The target is an XRE family transcriptional regulator from Bacillota, possibly just one domain of it.

Target sequence: MRLPLHLKWSGPREYDLDDPADRRRVYEIVLREGRSEDVRTYIDPGQLLTMWKELVLPANVRAAWRDYFVLKRGIDPEAPRGGV

Starting minibinder sequence: QSVREAMRHSRRVLRAMLRADNPRSPRVQRRVLRALRVLRRARRAVPFGSPDYHLLRRQRNLLASPAAFAAGLPDDELEDEDAPEDERRARLLQ

A model of the two together, with the target as the first chain:
Amino acid sequence: MRLPLHLKWSGPREYDLDDPADRRRVYEIVLREGRSEDVRTYIDPGQLLTMWKELVLPANVRAAWRDYFVLKRGIDPEAPRGGV
Amino acid sequence: QSVREAMRHSRRVLRAMLRADNPRSPRVQRRVLRALRVLRRARRAVPFGSPDYHLLRRQRNLLASPAAFAAGLPDDELEDEDAPEDERRARLLQ
């Protein structure tokens, strides 16, 4: 797939979403720079949860999406596996 | 002060929208739109391209993105009114 110019204006914009590394990079770009339509187009919440701990995101980006999962979905993606 | 306040206000409104039974109600939409204008005002008060400028720009998109994703808010009401001017200013700073 090819990202639009407003999301990435330098370097390669073509990605293979079947490649886990490319999928993470697309998610990082869209979550960081994307508008509402970009999020609806490219982000699946289930996939975001499965890759959450591997994503490198600015703190405010990470906090806003954590609020979404906790308050709307009842899931804390930061919760440690196995408890306390 | 106004950057920190705008960021805190934005997160407060986002959380309120996420808790709302009807996030598409005019009351919730007005709160979201007002928070977007507070972020816009703060962004215009800092140097273009500065770290605070980008923090506020990204926060504006974050307020819009989870809200639209969770609540189905219309894209046209969440449009960044400053995008054309920011593009012009970026060209002037090359």

Every structure and binding outcome here comes from computation rather than experiment.

Would dropping the mutant with binder substitutions Leu55→Ile and Leu62→Phe mean missing a better binder? No, predicted binding falls sharply, and the starting design remains the incumbent, the best so far. Both positions lie in binder helix 3, where Leu55 grazes the target's Asn60 and Leu62 rests against its Asn60, Val61 and Ala64. The mutant cannot be placed reliably on the target. A phenyl ring may be too bulky at 62, though the two substitutions cannot be separated.

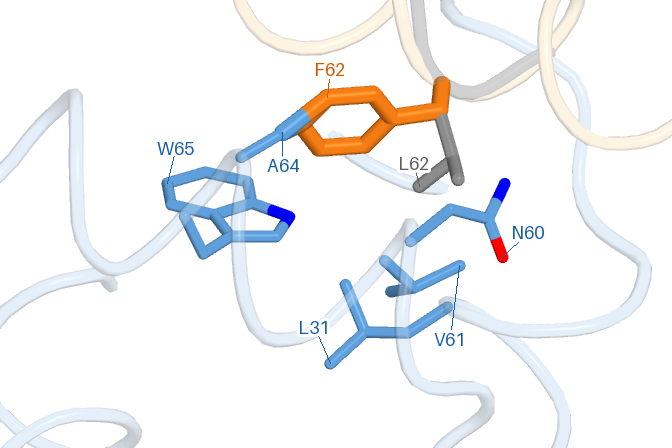
Leu62→Phe near target Leu31, Asn60, Val61, Ala64 and Trp65, with the old side chain gray, the new one orange and target residues blue. Dashes in these pictures mark polar contacts in a single prediction; the discussion ignores those that don't recur across predictions.

What is the expected outcome of Arg11→Gln with Leu14→Met? Probably diminished binding, so neither is kept. In binder helix 1, Met14 meets the target's Ala64 just as leucine does, but neutral Gln11 cannot replace arginine's salt bridge to target Asp67. Binder Met7 and Arg15 also lose packing. Despite new contacts elsewhere, a looser hold by helix 1 is a plausible cause.

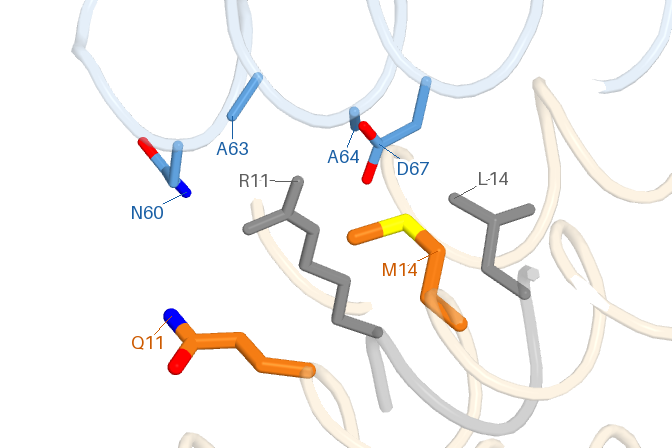
Leu14→Met and Arg11→Gln near target Asn60, Ala63, Ala64 and Asp67.

Is Pro66→Asp likely to gain or lose affinity? It is predicted to lose a great deal and is discarded. Pro66, in binder helix 3, lies against the target's Trp65, and the mutant has no dependable bound arrangement. Pressing a carboxylate against an aromatic surface probably costs it water without supplying a charged partner.

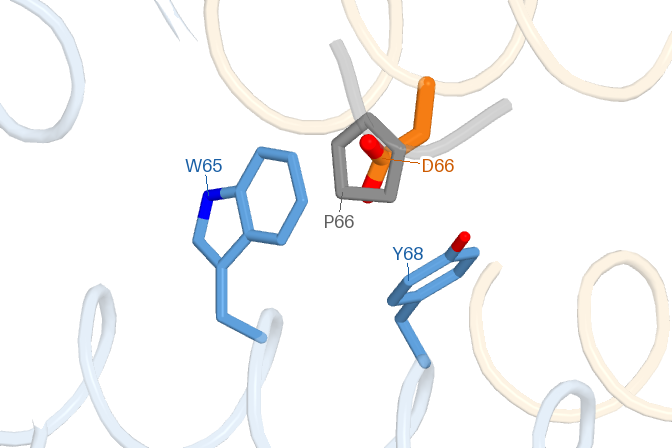
Pro66→Asp laid onto the earlier design's pose, with target Trp65 and Tyr68.

Could Gln59→Asn with Ala70→Phe weaken the interaction? Yes, it likely does, and the incumbent stays. In binder helix 3, Gln59 hydrogen-bonds to the target's Asn60, which the shorter asparagine only brushes. Phe70 reaches the same target residues as alanine, Tyr68 and Lys72, while binder Phe69 loses contact with target Trp65 and Tyr68. Either the missing bond or crowding by the new ring could be responsible.

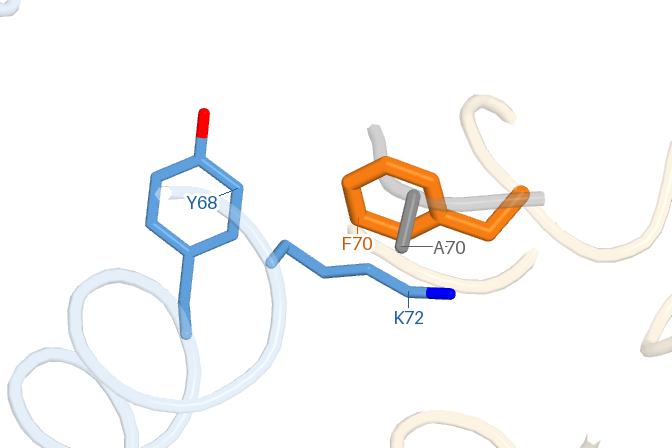
Ala70→Phe near target Tyr68 and Lys72, with the old binder laid onto the new pose.

Would leaving out Gln59→Phe mean overlooking a better binder? No, it can go, since expected binding drops steeply. No credible complex emerges once the binder's amide, which bonds to target Asn60, becomes a large ring unable to make that bond. Together with the asparagine mutant, this suggests that both polarity and reach matter at 59.

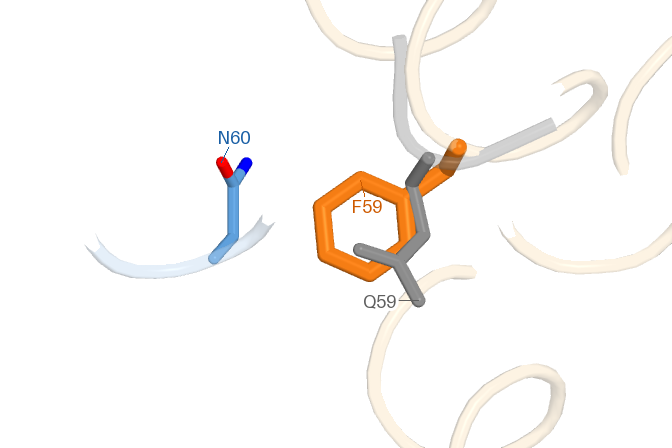
Gln59→Phe beside target Asn60.

What outcome is expected from Ala64→Gln with Pro66→Ile? Probably improved binding, and this mutant becomes the incumbent. In binder helix 3, Gln64 only skims the target's Arg35 and Ser36. Ile66 extends proline's contact with target Trp65 to target Ala64 and Tyr68, and binder Ser65 and Asp75 gain hydrogen bonds to target Ser36, although binder Leu18 lets go of target Lys72. A branched hydrocarbon suits this aromatic patch, making Ile66 the likelier contributor, but the pair arrives together.

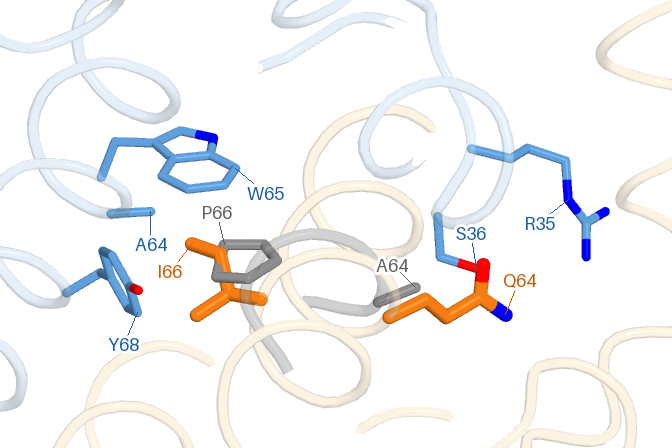
Pro66→Ile and Ala64→Gln with target Arg35, Ser36, Ala64, Trp65 and Tyr68.

Does Arg58→Phe with Leu93→Ala stand to gain or lose affinity? It is likely to lose, so neither carries forward. Arg58, in binder helix 3, lies along the target's Arg32 despite their like charges and forms a salt bridge with target Glu33. Phenylalanine merely leans on Glu33, and the bridge from binder Arg57 disappears too. Position 93, in binder helix 4, makes no lasting contact either way, so leaving Glu33 without either partner is the more plausible cost.

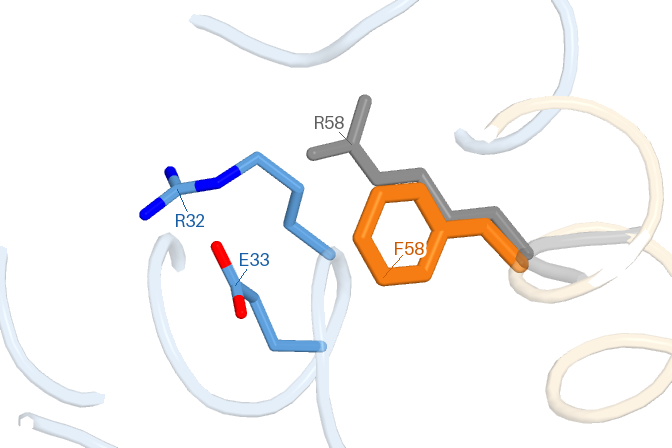
Arg58→Phe with target Arg32 and Glu33.

Might Leu62→Ser weaken the interaction? Unlikely; it is predicted to strengthen it, and the mutant takes over as incumbent. The binder's leucine presses on target Asn60, Val61 and Ala64, whereas serine lightly touches target Leu31, Val61, Ala64 and Trp65. Less packing does not readily explain a gain. A small residue may let helix 3 settle more comfortably, which would also fit the poor showing of the Phe62 mutant.

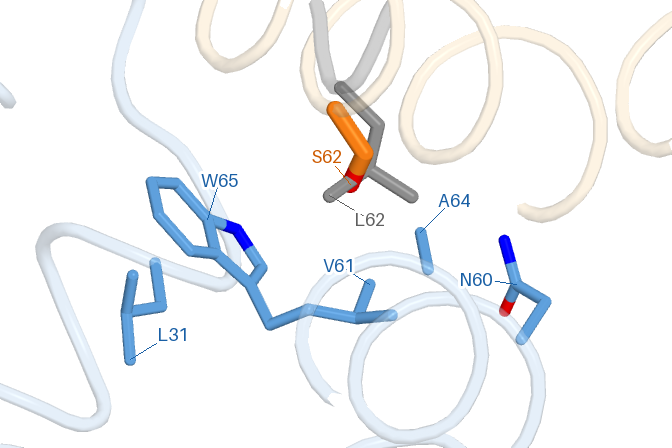
Leu62→Ser among target Leu31, Asn60, Val61, Ala64 and Trp65.

If the panel omits Leu18→Gln with Arg58→Lys and Glu87→Arg, is a better binder missed? No, modelled binding is far weaker, and the incumbent stands. In binder helix 1, Gln18 gives up leucine's contacts with target Tyr68 and Leu71 and lies against target Ala64 and Asp67. Binder Lys58 keeps the bridge to target Glu33, but Arg87, in binder helix 4, turns an attraction to target Arg35 into a like-charge encounter. The binder shifts, and its Arg11 loses target Asp67. Losing a hydrophobic anchor at 18 may contribute, though no substitution is isolated.

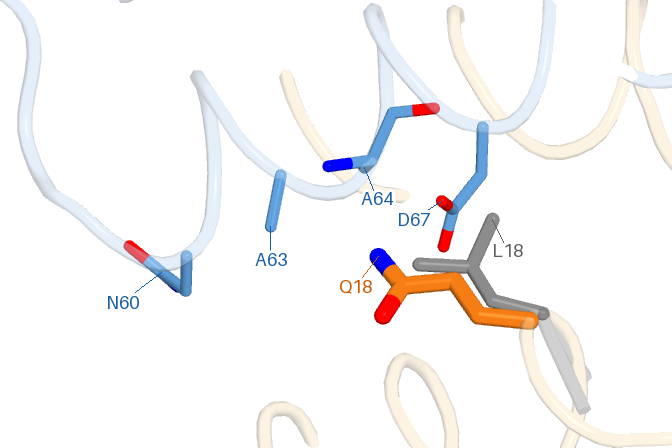
Leu18→Gln near target Asn60, Ala63, Ala64 and Asp67, with the old binder laid onto the new pose.

How is binding expected to respond to Arg58→Tyr with Glu87→Arg? It is probably unchanged, so the incumbent stays. Binder Tyr58 surrenders the bridge to target Glu33 but spreads across target Arg32, Pro58 and Val61, while binder Arg87 loses glutamate's bridge to target Arg35. New hydrogen bonds join binder Leu55 to target Asn60 and binder Asn61 to target Arg32, as contacts with target Ser36 fade. The gains and losses appear to cancel.

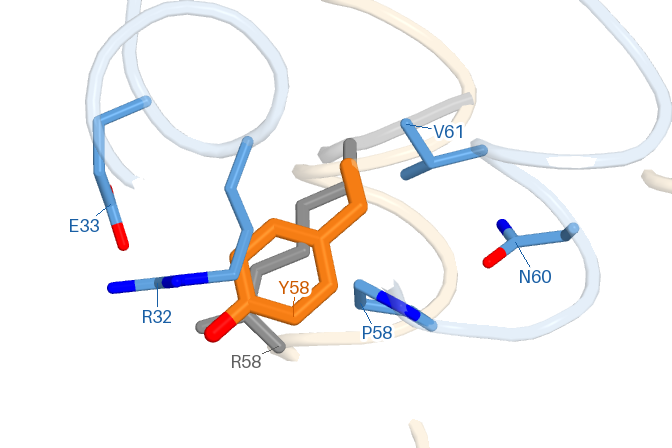
Arg58→Tyr with target Arg32, Glu33, Pro58, Asn60 and Val61.

Is affinity likely to rise or fall with Leu18→Met and Arg57→Thr? It is predicted to fall a long way, and both are rejected. Binder Met18 retains target Tyr68 and Leu71 but exchanges target Asp67 for Lys72. Thr57, in binder helix 3, has neither the charge nor the reach to bridge to target Glu33, and binder Arg58 loses its bridge as well. Abandoning Glu33 again may hurt, as may replacing the leucine.

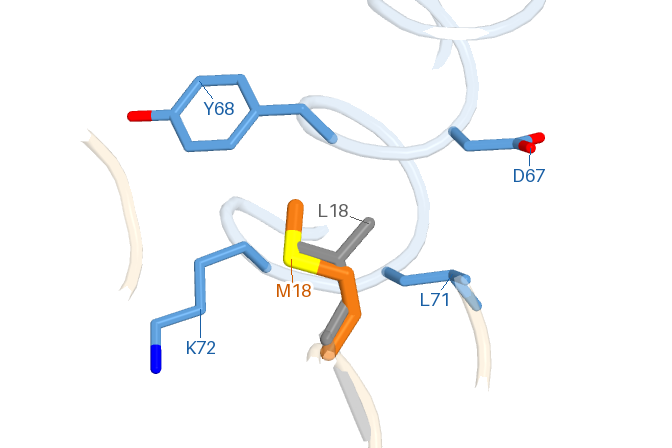
Leu18→Met with target Asp67, Tyr68, Leu71 and Lys72.

Could Ala68→Ser loosen the interaction? Unlikely; predicted binding stays similar, and the substitution is not adopted. Ala68, in binder helix 3, grazes the target's Ser36, and serine adds only a glancing touch on target Arg40. Its hydroxyl finds no steady partner, which may be why it changes so little.

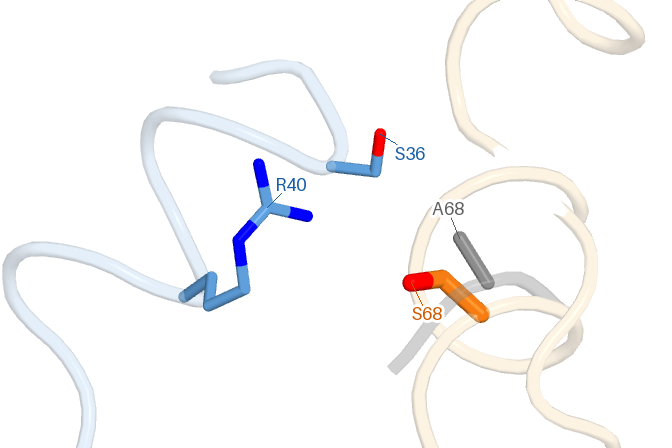
Ala68→Ser near target Ser36 and Arg40.

Would skipping Pro23→Ala mean passing over a better binder? No, it should bind about the same, and proline stays. This binder loop residue only brushes the target's Lys72, and alanine makes no lasting contact. Extra packing appears elsewhere, on target Gly34 and Arg35, without evident benefit. The position seems peripheral.

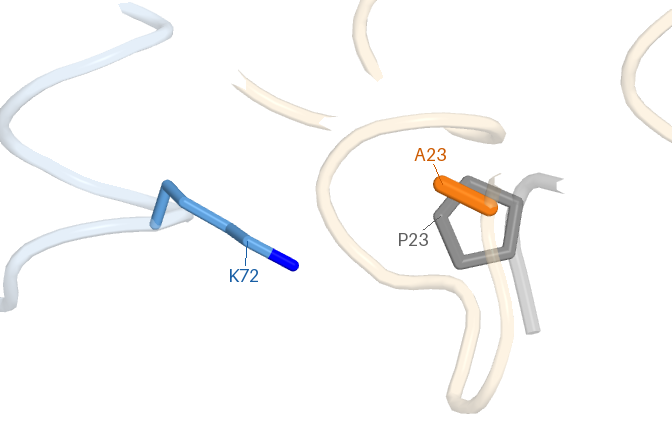
Pro23→Ala near target Lys72.

What is the expected result of Met7→Val, Leu14→Ile and Phe69→Leu together? Probably unchanged binding, so none is kept. In binder helix 1, Val7 loses methionine's contact with target Asn60, and Ile14 only skims target Ala64 and Asp67. In helix 3, Leu69 keeps target Trp65 and picks up Tyr68 but releases Val39, Arg40 and Pro45. Binder Asn61 gains contacts with target Gly34. These hydrophobic exchanges seem tolerated, at least in combination.

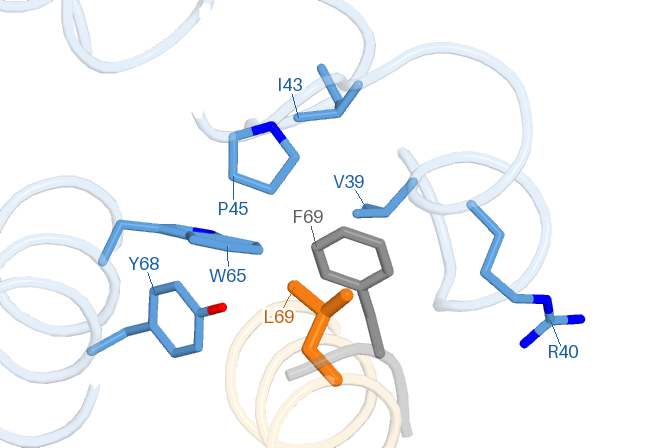
Phe69→Leu with target Val39, Arg40, Ile43, Pro45, Trp65 and Tyr68.

Will Arg57→Lys, Ser65→Glu and Phe69→Met together gain or lose affinity? A loss is predicted, and the incumbent holds. All three lie in binder helix 3. Lys57 scarcely reaches target Glu33, and Met69 touches target Trp65 and Tyr68 instead of phenylalanine's broader patch. Glu65 lies against target Arg35 and Val39 but forfeits serine's hydrogen bond to the backbone of target Ser36. Glutamate cannot donate such a bond, which may be part of the cost.

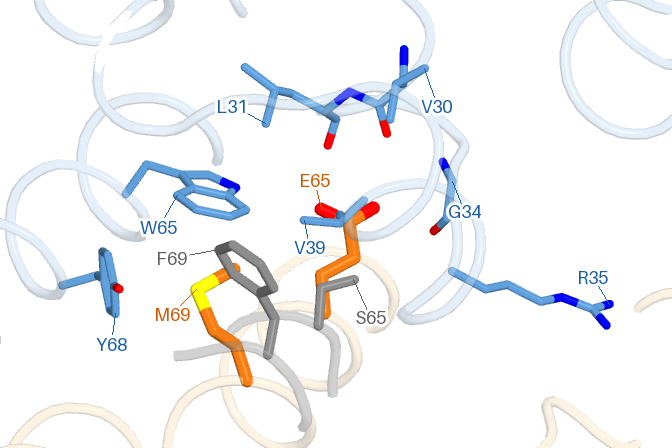
Ser65→Glu and Phe69→Met with target Val30, Leu31, Gly34, Arg35, Val39, Trp65 and Tyr68.

Could the combination of Leu33→Arg, Gln64→Ala and Glu87→Arg weaken the interaction? Probably not; modelled binding is similar, and nothing carries forward. Position 33, in binder helix 2, makes no lasting target contact with either side chain. Binder Ala64 gives up the hydrogen bonds that the incumbent's glutamine makes with target Ser36, and binder Arg87 lacks the bridge to target Arg35. Both interactions look dispensable, which points further toward Ile66 as the source of the earlier gain.

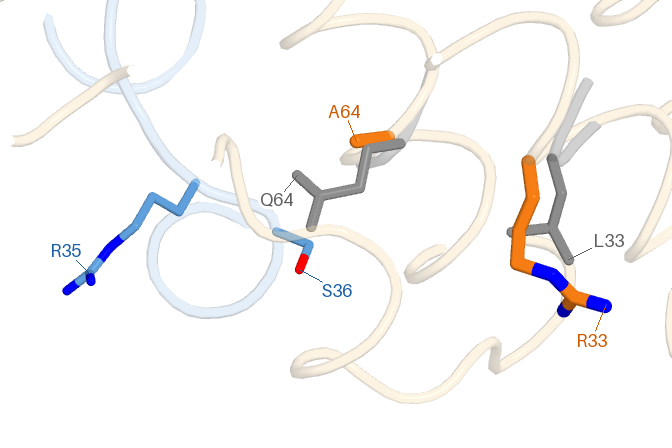
Gln64→Ala and Leu33→Arg, with target Arg35 and Ser36.

Does dropping Leu55→Met with Arg57→Lys risk missing a better binder? No, expected binding is about the same, and the incumbent remains. Binder Met55 touches target Asn60 more lightly than leucine, and binder Lys57 loses the bridge to target Glu33. Binder Arg58 still provides one, so a single partner for that glutamate may suffice.

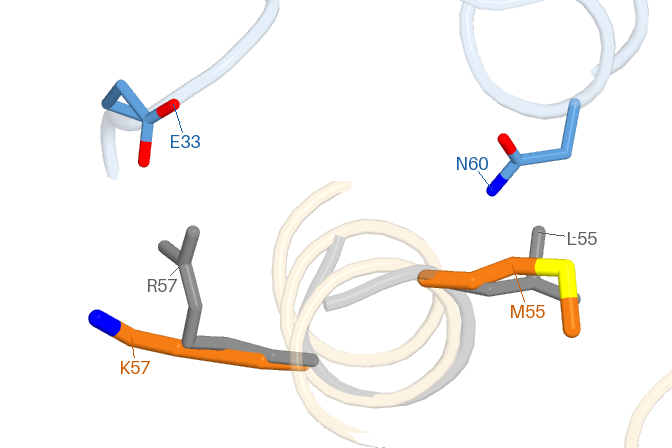
Leu55→Met and Arg57→Lys with target Glu33 and Asn60.

What binding outcome is expected of Met7→Ser, Leu18→His and Arg57→Met? Probably much diminished binding, so all three are set aside. In the incumbent, these binder positions contact target Asn60, the patch of Asp67, Tyr68 and Leu71, and Glu33, respectively. The mutant yields no trustworthy complex to inspect. Because substitutions at 7 and 57 are tolerated in other mutants, suspicion falls on polar histidine at 18, without proof.

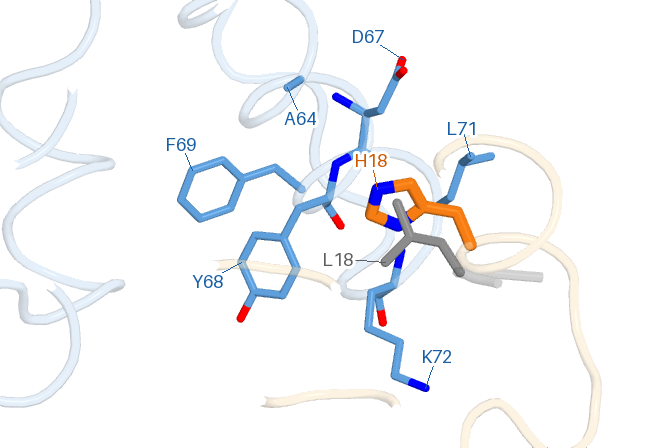
Leu18→His laid onto the earlier design's pose, with target Ala64, Asp67, Tyr68, Phe69, Leu71 and Lys72.

Is the mutant with Arg58→Tyr, Ser65→Asn and Glu87→Arg likely to gain or lose affinity? It is likely to gain, and it becomes the incumbent. Binder Tyr58 again covers target Arg32, Pro58 and Val61, while binder Arg87 sits near the like charge of target Arg35. Binder Asn65 hydrogen-bonds to the backbone of both target Gly34 and Ser36, where serine reaches only Ser36, and rests against target Arg35 and Val39. The other two substitutions alone leave predicted binding level, so Asn65 makes the difference in this background, probably because its amide can donate bonds to the target's exposed backbone.

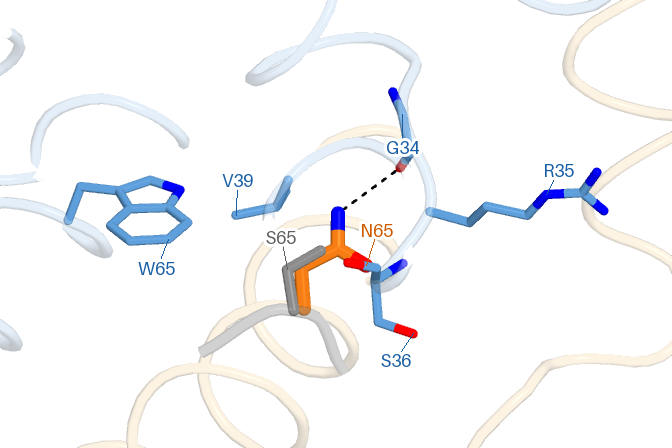
Ser65→Asn with target Gly34, Arg35, Ser36, Val39 and Trp65.

This last incumbent is the best design overall, with a confidently modelled interface and predicted binding far better than the start's. It carries Arg58→Tyr, Leu62→Ser, Ala64→Gln, Ser65→Asn, Pro66→Ile and Glu87→Arg.

Final sequence: QSVREAMRHSRRVLRAMLRADNPRSPRVQRRVLRALRVLRRARRAVPFGSPDYHLLRYQRNSLQNIAAFAAGLPDDELEDEDAPEDRRRARLLQ

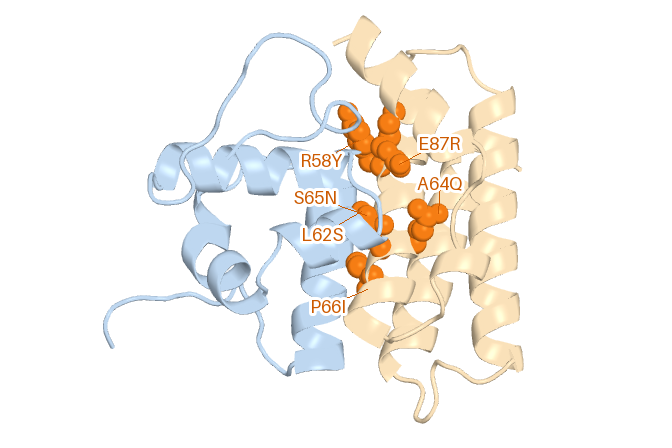
The whole final complex, with the target pale blue, the binder pale orange and side chains that differ from the start as orange spheres.

The predictions favor a binder that holds this target mainly through helices 1 and 3. In helix 3, they favor small serine at 62, asparagine at 65 for the target backbone at Gly34 and Ser36, and hydrophobic side chains at 66 and 69 around target Trp65. Binder Gln59 suits target Asn60, and an arginine at 57 or 58 should pair with target Glu33, with tyrosine acceptable at 58 while Arg57 remains. In helix 1, they favor arginines at 11 and 15 facing target Asp67, and leucine at 18 against target Tyr68 and Leu71. Binder positions 23, 64, 68 and 87 appear forgiving.

The clearest things to avoid are aspartate at binder position 66 and phenylalanine at 59. On evidence from combined substitutions only, the predictions also disfavor phenylalanine at 62, glutamate at 65, replacing Leu18, and leaving target Glu33 without a salt bridge.